# Designing a nanobody against a bacterial excisionase

The target is a bacterial excisionase, or possibly one domain of it. The site of interest spans helices and a loop, mixing charged and hydrophobic side chains.

Target sequence: MLEWVTIQKLAGESGYTVAALRAKISRGDFIEGYHWRKSRDGRVQFKIEAYNEWVSGERLELKSVATA

Starting nanobody: QVQLQESGGGLVQAGGSLRLSCAASGNTSSIIVVGWYRQAPGKERELVASITSDGETHYADSVKGRFTISRDNAKNTVYLQMNSLKPEDTAVYYCAAFARVPSPRNPGRRVLYRYWGQGTQVTVSS

All structures, gains, losses and neutral results here are computed rather than measured. Numbering is sequential along each chain, with no antibody scheme, and residues belong to the nanobody unless marked as the target's. Each candidate is made from the best design so far, the baseline, and compared with it.

## S50N+R114K

Problem: The starting nanobody has no reliable pose, so its contacts are unknown. With S50N in CDR2 and R114K in CDR3, would predicted binding strengthen?

Solution: No, it would stay about the same, and the baseline stands. N50 grazes target I31 and E32, and K114 forms a salt bridge with target D29, without evident benefit.

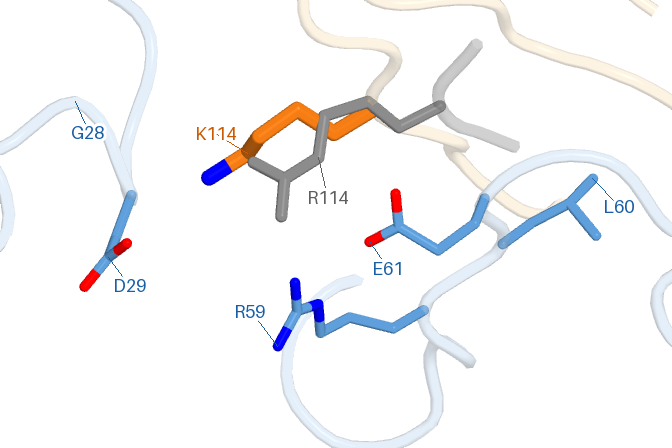
R114K (old side chain gray, new orange) with target D29 and E61 (blue). Only one of the repeated predictions is pictured each time, with dashes for its possible hydrogen bonds; the text counts only contacts that most of the models share.

## F98L+R100N

Problem: Neither CDR3 residue has known contacts yet. Does F98L+R100N impair predicted binding?

Solution: Yes, it does. Losing an aromatic ring and a positive charge may matter, but the pose remains too uncertain to tell.

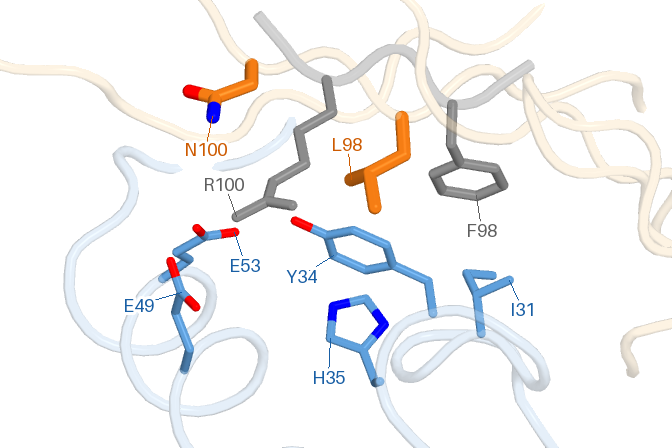
F98L+R100N with target I31, H35, E49 and E53.

## D54E+Y115M

Problem: D54 sits in CDR2 and Y115 in CDR3, their partners unknown. What is the predicted outcome of D54E+Y115M?

Solution: No meaningful shift, so neither mutation is kept. There is still no dependable pose to interpret.

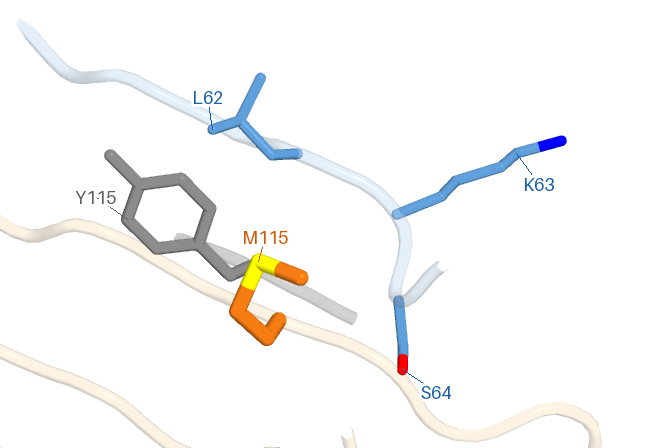
Y115M with target L62, K63 and S64.

## R114H+Y115Q

Problem: These CDR3 neighbours also lack established contacts. If the nanobody carried R114H+Y115Q, would modelled binding get stronger?

Solution: Yes, and this becomes the baseline. A pose emerges, yet neither new residue touches the target steadily, so their contacts do not explain the gain.

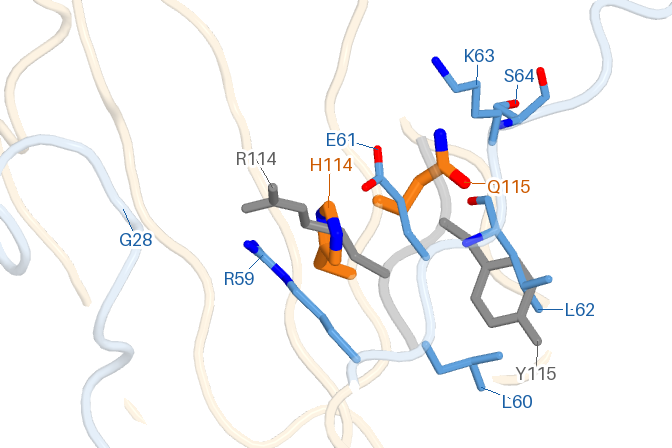
R114H+Y115Q with target G28, E61, L62 and S64.

## I32V+H58N

Problem: I32 in CDR1 rests against target G33 and Y34, and H58 in CDR2 against target W36. Does I32V+H58N impair predicted binding?

Solution: Yes, binding is impaired, and the pose becomes uncertain. Smaller side chains may loosen the packing, though neither can be singled out.

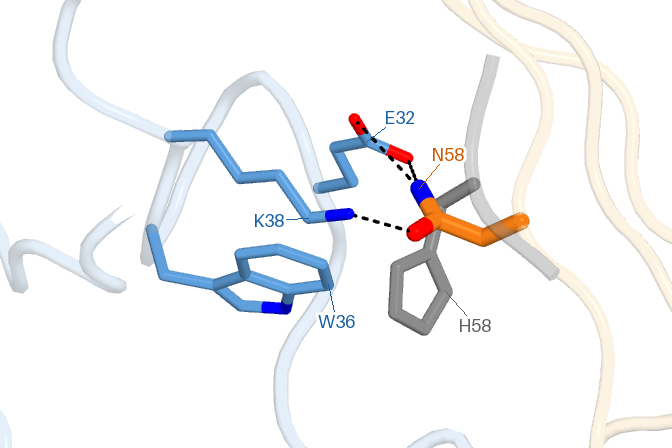
H58N with target E32, W36 and K38.

## S50R+L112V

Problem: S50 hydrogen-bonds to target E32, while L112 in CDR3 lies against target I31 and Y34. What is the computed outcome of S50R+L112V?

Solution: A large reduction, with no reliable pose. Arginine may be too bulky at position 50, but the two effects are not separated.

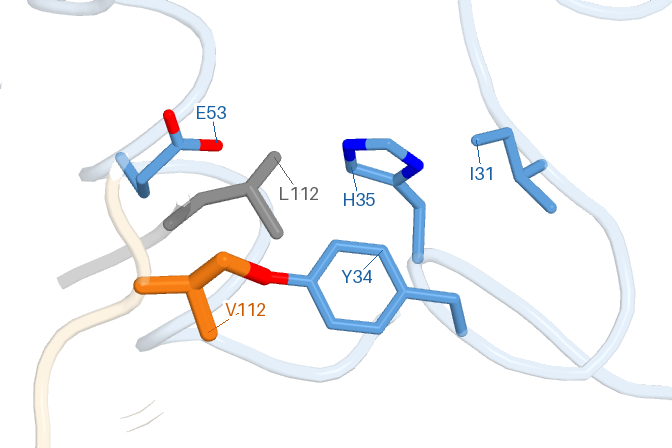
L112V with target I31, Y34, H35 and E53.

## L112V+H114R

Problem: L112 contacts target I31 and Y34, while H114 has no steady partner. Would L112V+H114R strengthen predicted binding?

Solution: Yes, greatly. The new baseline carries L112V+Y115Q, with R114 restored. In a shifted pose, V112 meets target E53 through packing and a backbone-to-backbone hydrogen bond. R114 forms a salt bridge with target D29, hydrogen-bonds to the backbone of target G28 and touches target E61.

Framework residues Y37 and L47 also engage target G28, while S50 loses its bond to target E32. Arginine's reach and charge plausibly suit this acidic patch, although the gain belongs to the pair.

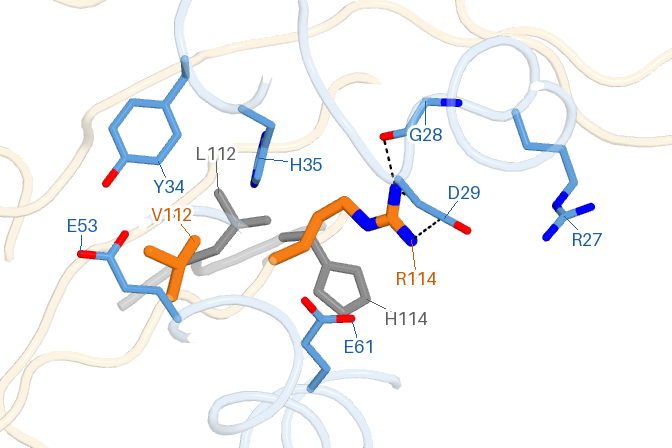
L112V+H114R with target G28, D29, E53 and E61.

## R100K+R114F

Problem: R100 forms salt bridges with target E49 and E53, as R114 does with target D29. Does R100K+R114F impair modelled binding?

Solution: Yes, severely, and no clear pose survives. Phenylalanine cannot pair with an acid, and lysine may span two carboxylates less well than arginine.

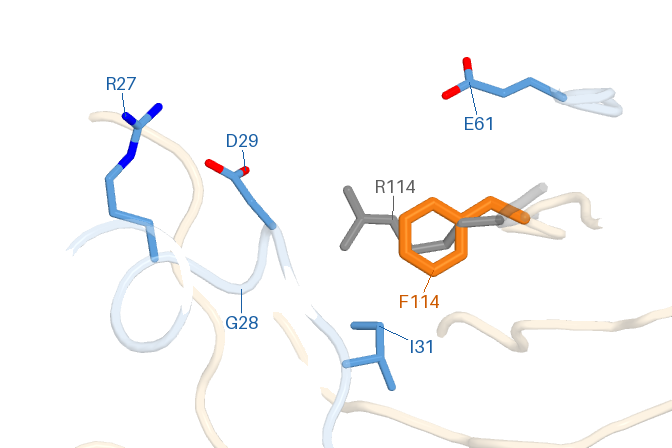
R114F with target G28, D29 and E61.

## V111Y+Y113R

Problem: In CDR3, V111 touches target S56, and Y113 lies against target L60 and E61. What is the predicted outcome of V111Y+Y113R?

Solution: A large reduction, leaving the pose unresolved. Crowding at 111, lost aromatic packing at 113, or both could be responsible.

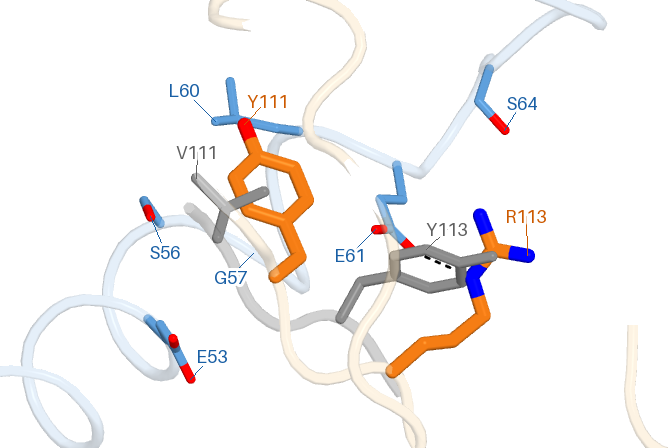
V111Y+Y113R with target S56, L60 and E61.

## H58R+Y113V

Problem: H58 touches and hydrogen-bonds to target E32, while Y113 covers target L60 and E61. With H58R+Y113V, would computed binding get stronger?

Solution: No, it would weaken instead. R58 gains a salt bridge to target E32, V113 contacts target G57 and L60, and T52 leaves target G33. The new charge pair apparently fails to offset lost packing.

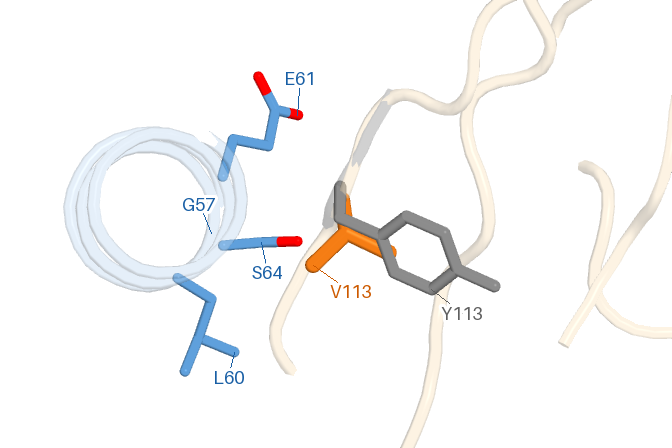
Y113V with target G57, L60 and E61.

## R109V+V112P

Problem: R109 in CDR3 only brushes target S56, while V112 bonds backbone to backbone with target E53. Does R109V+V112P impair predicted binding?

Solution: Yes, sharply, and the pose is no longer reliable. Proline lacks an amide hydrogen and constrains the chain, so it may disrupt that backbone pairing, though R109V could contribute.

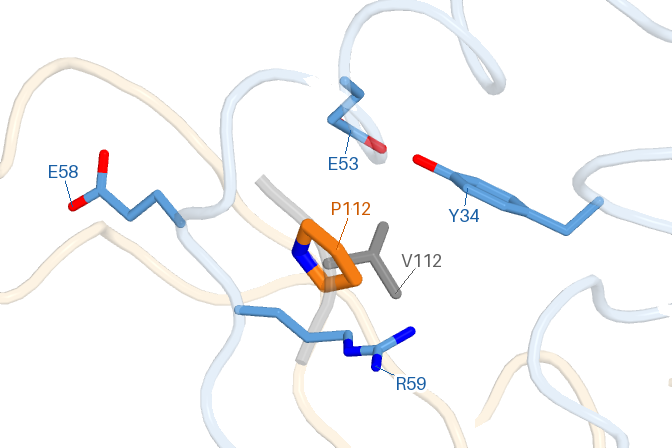
V112P with target Y34 and E53.

## E56V+H58N

Problem: E56 in CDR2 forms a salt bridge with target R37, and H58 hydrogen-bonds to target E32. What is the modelled outcome of E56V+H58N?

Solution: No meaningful shift, so the baseline stays. N58 preserves the bond and packing with target E32, while V56 merely skims target E32 and G33. The salt bridge seems dispensable here.

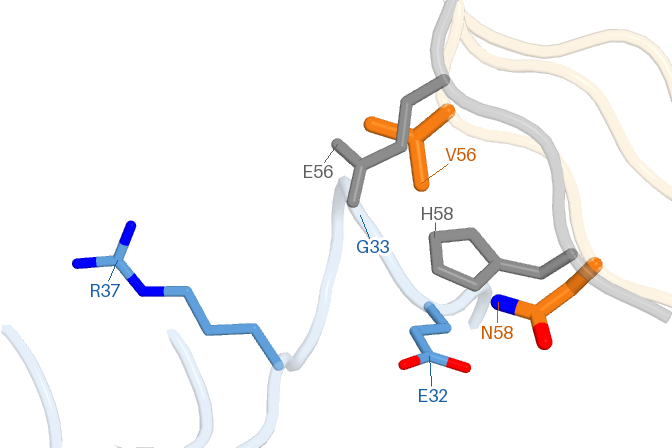
E56V+H58N with target E32, G33 and R37.

## V112I+Q115Y

Problem: V112 pairs with the backbone of target E53, and Q115 scarcely reaches target S64. Would V112I+Q115Y strengthen predicted binding?

Solution: No, it would weaken greatly. I112 rests on target Y34 without the backbone bond, and Y115 meets target L62. F98 loses target H35, and P104 loses target L60. Either larger residue may displace CDR3.

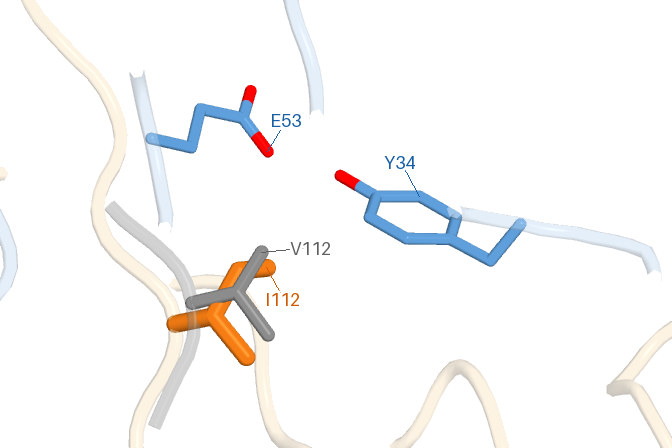
V112I with target Y34 and E53.

## H58R+F98L

Problem: H58 bonds to target E32, and F98 nestles against target I31 and H35. Does H58R+F98L impair computed binding?

Solution: Yes, heavily. The pose shifts, R58 forms a salt bridge with target E32, and L98 only grazes target I31, Y34 and H35. Leucine may fill this space poorly, but both H58R candidates also lose, so the cause remains ambiguous.

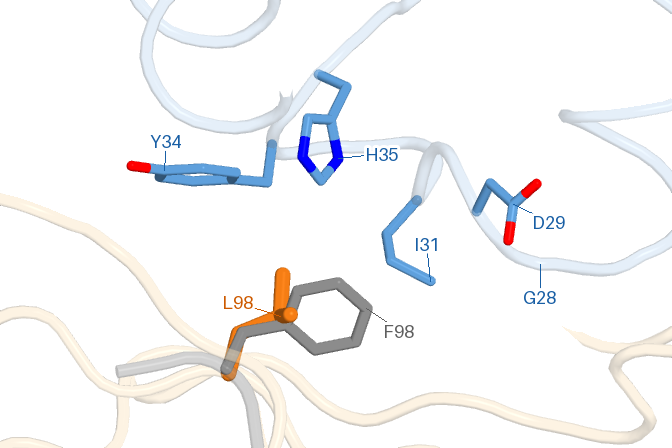
F98L with target I31, Y34 and H35.

## H58N+Q115Y

Problem: H58 engages target E32, while Q115 lightly touches target S64. What is the predicted outcome of H58N+Q115Y?

Solution: A large reduction, with no trustworthy pose. Since H58N is tolerated alongside E56V and both Q115Y candidates fall steeply, tyrosine is the likelier cause, though the contacts do not show why.

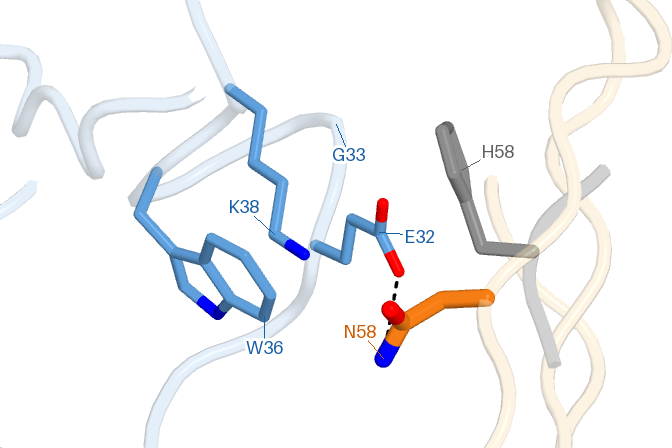
H58N with target E32, G33 and W36.

## I32V+V111A

Problem: I32 leans on target Y34, and V111 on target S56. If the nanobody carried I32V+V111A, would predicted binding get stronger?

Solution: Yes, and both mutations are kept. The smaller residues retain those contacts, and R110 now touches target E53, although L47 loses a backbone hydrogen bond to target S26. Less bulk may let the loops settle better, but neither mutation is tested alone.

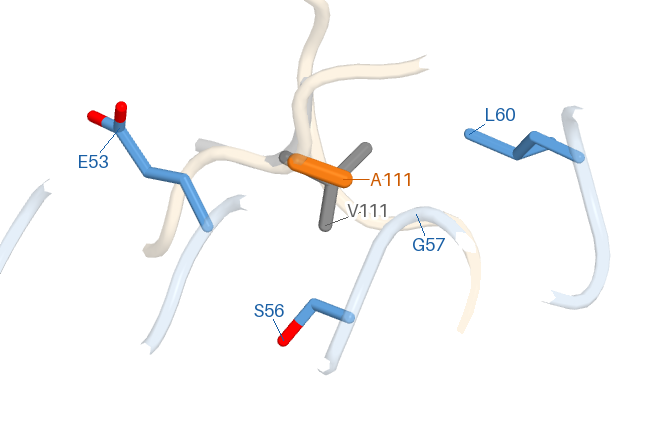
V111A with target E53, S56, G57 and L60.

## The final design

The best design carries I32V+V111A+L112V+Y115Q. It has a confidently modelled interface and is predicted to bind far better than the starting nanobody.

Final sequence: QVQLQESGGGLVQAGGSLRLSCAASGNTSSIVVVGWYRQAPGKERELVASITSDGETHYADSVKGRFTISRDNAKNTVYLQMNSLKPEDTAVYYCAAFARVPSPRNPGRRAVYRQWGQGTQVTVSS

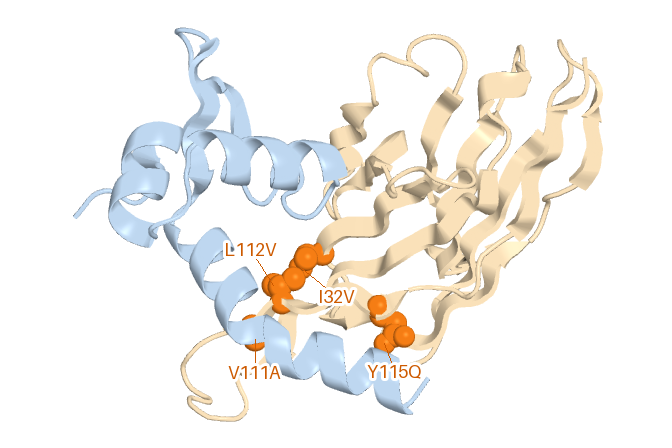
The final complex, with the target pale blue, the nanobody pale orange and side chains that differ from the start as orange spheres.

## What this target wants

The predictions favor a CDR3 that meets the target's acids with arginines: R100 for target E49 and E53, and R114 for target D29 and E61. They also favor aromatic packing, with F98 on target I31 and H35, and Y113 on target L60 and E61. Compact residues suit the fit at V32, A111 and V112, the last pairing with the backbone of target E53.

Around this core, the models place a hydrogen-bonding side chain at 58 against target E32. The framework contributes too, with Y37 and L47 at target G28 and R45 paired with target D29.

The predictions disfavor designs with extra bulk at 111, isoleucine or proline at 112, tyrosine at 115, arginine at 50 or 58, or loss of the central arginines and aromatics. Because every candidate changes two residues, these single-position preferences remain inferences.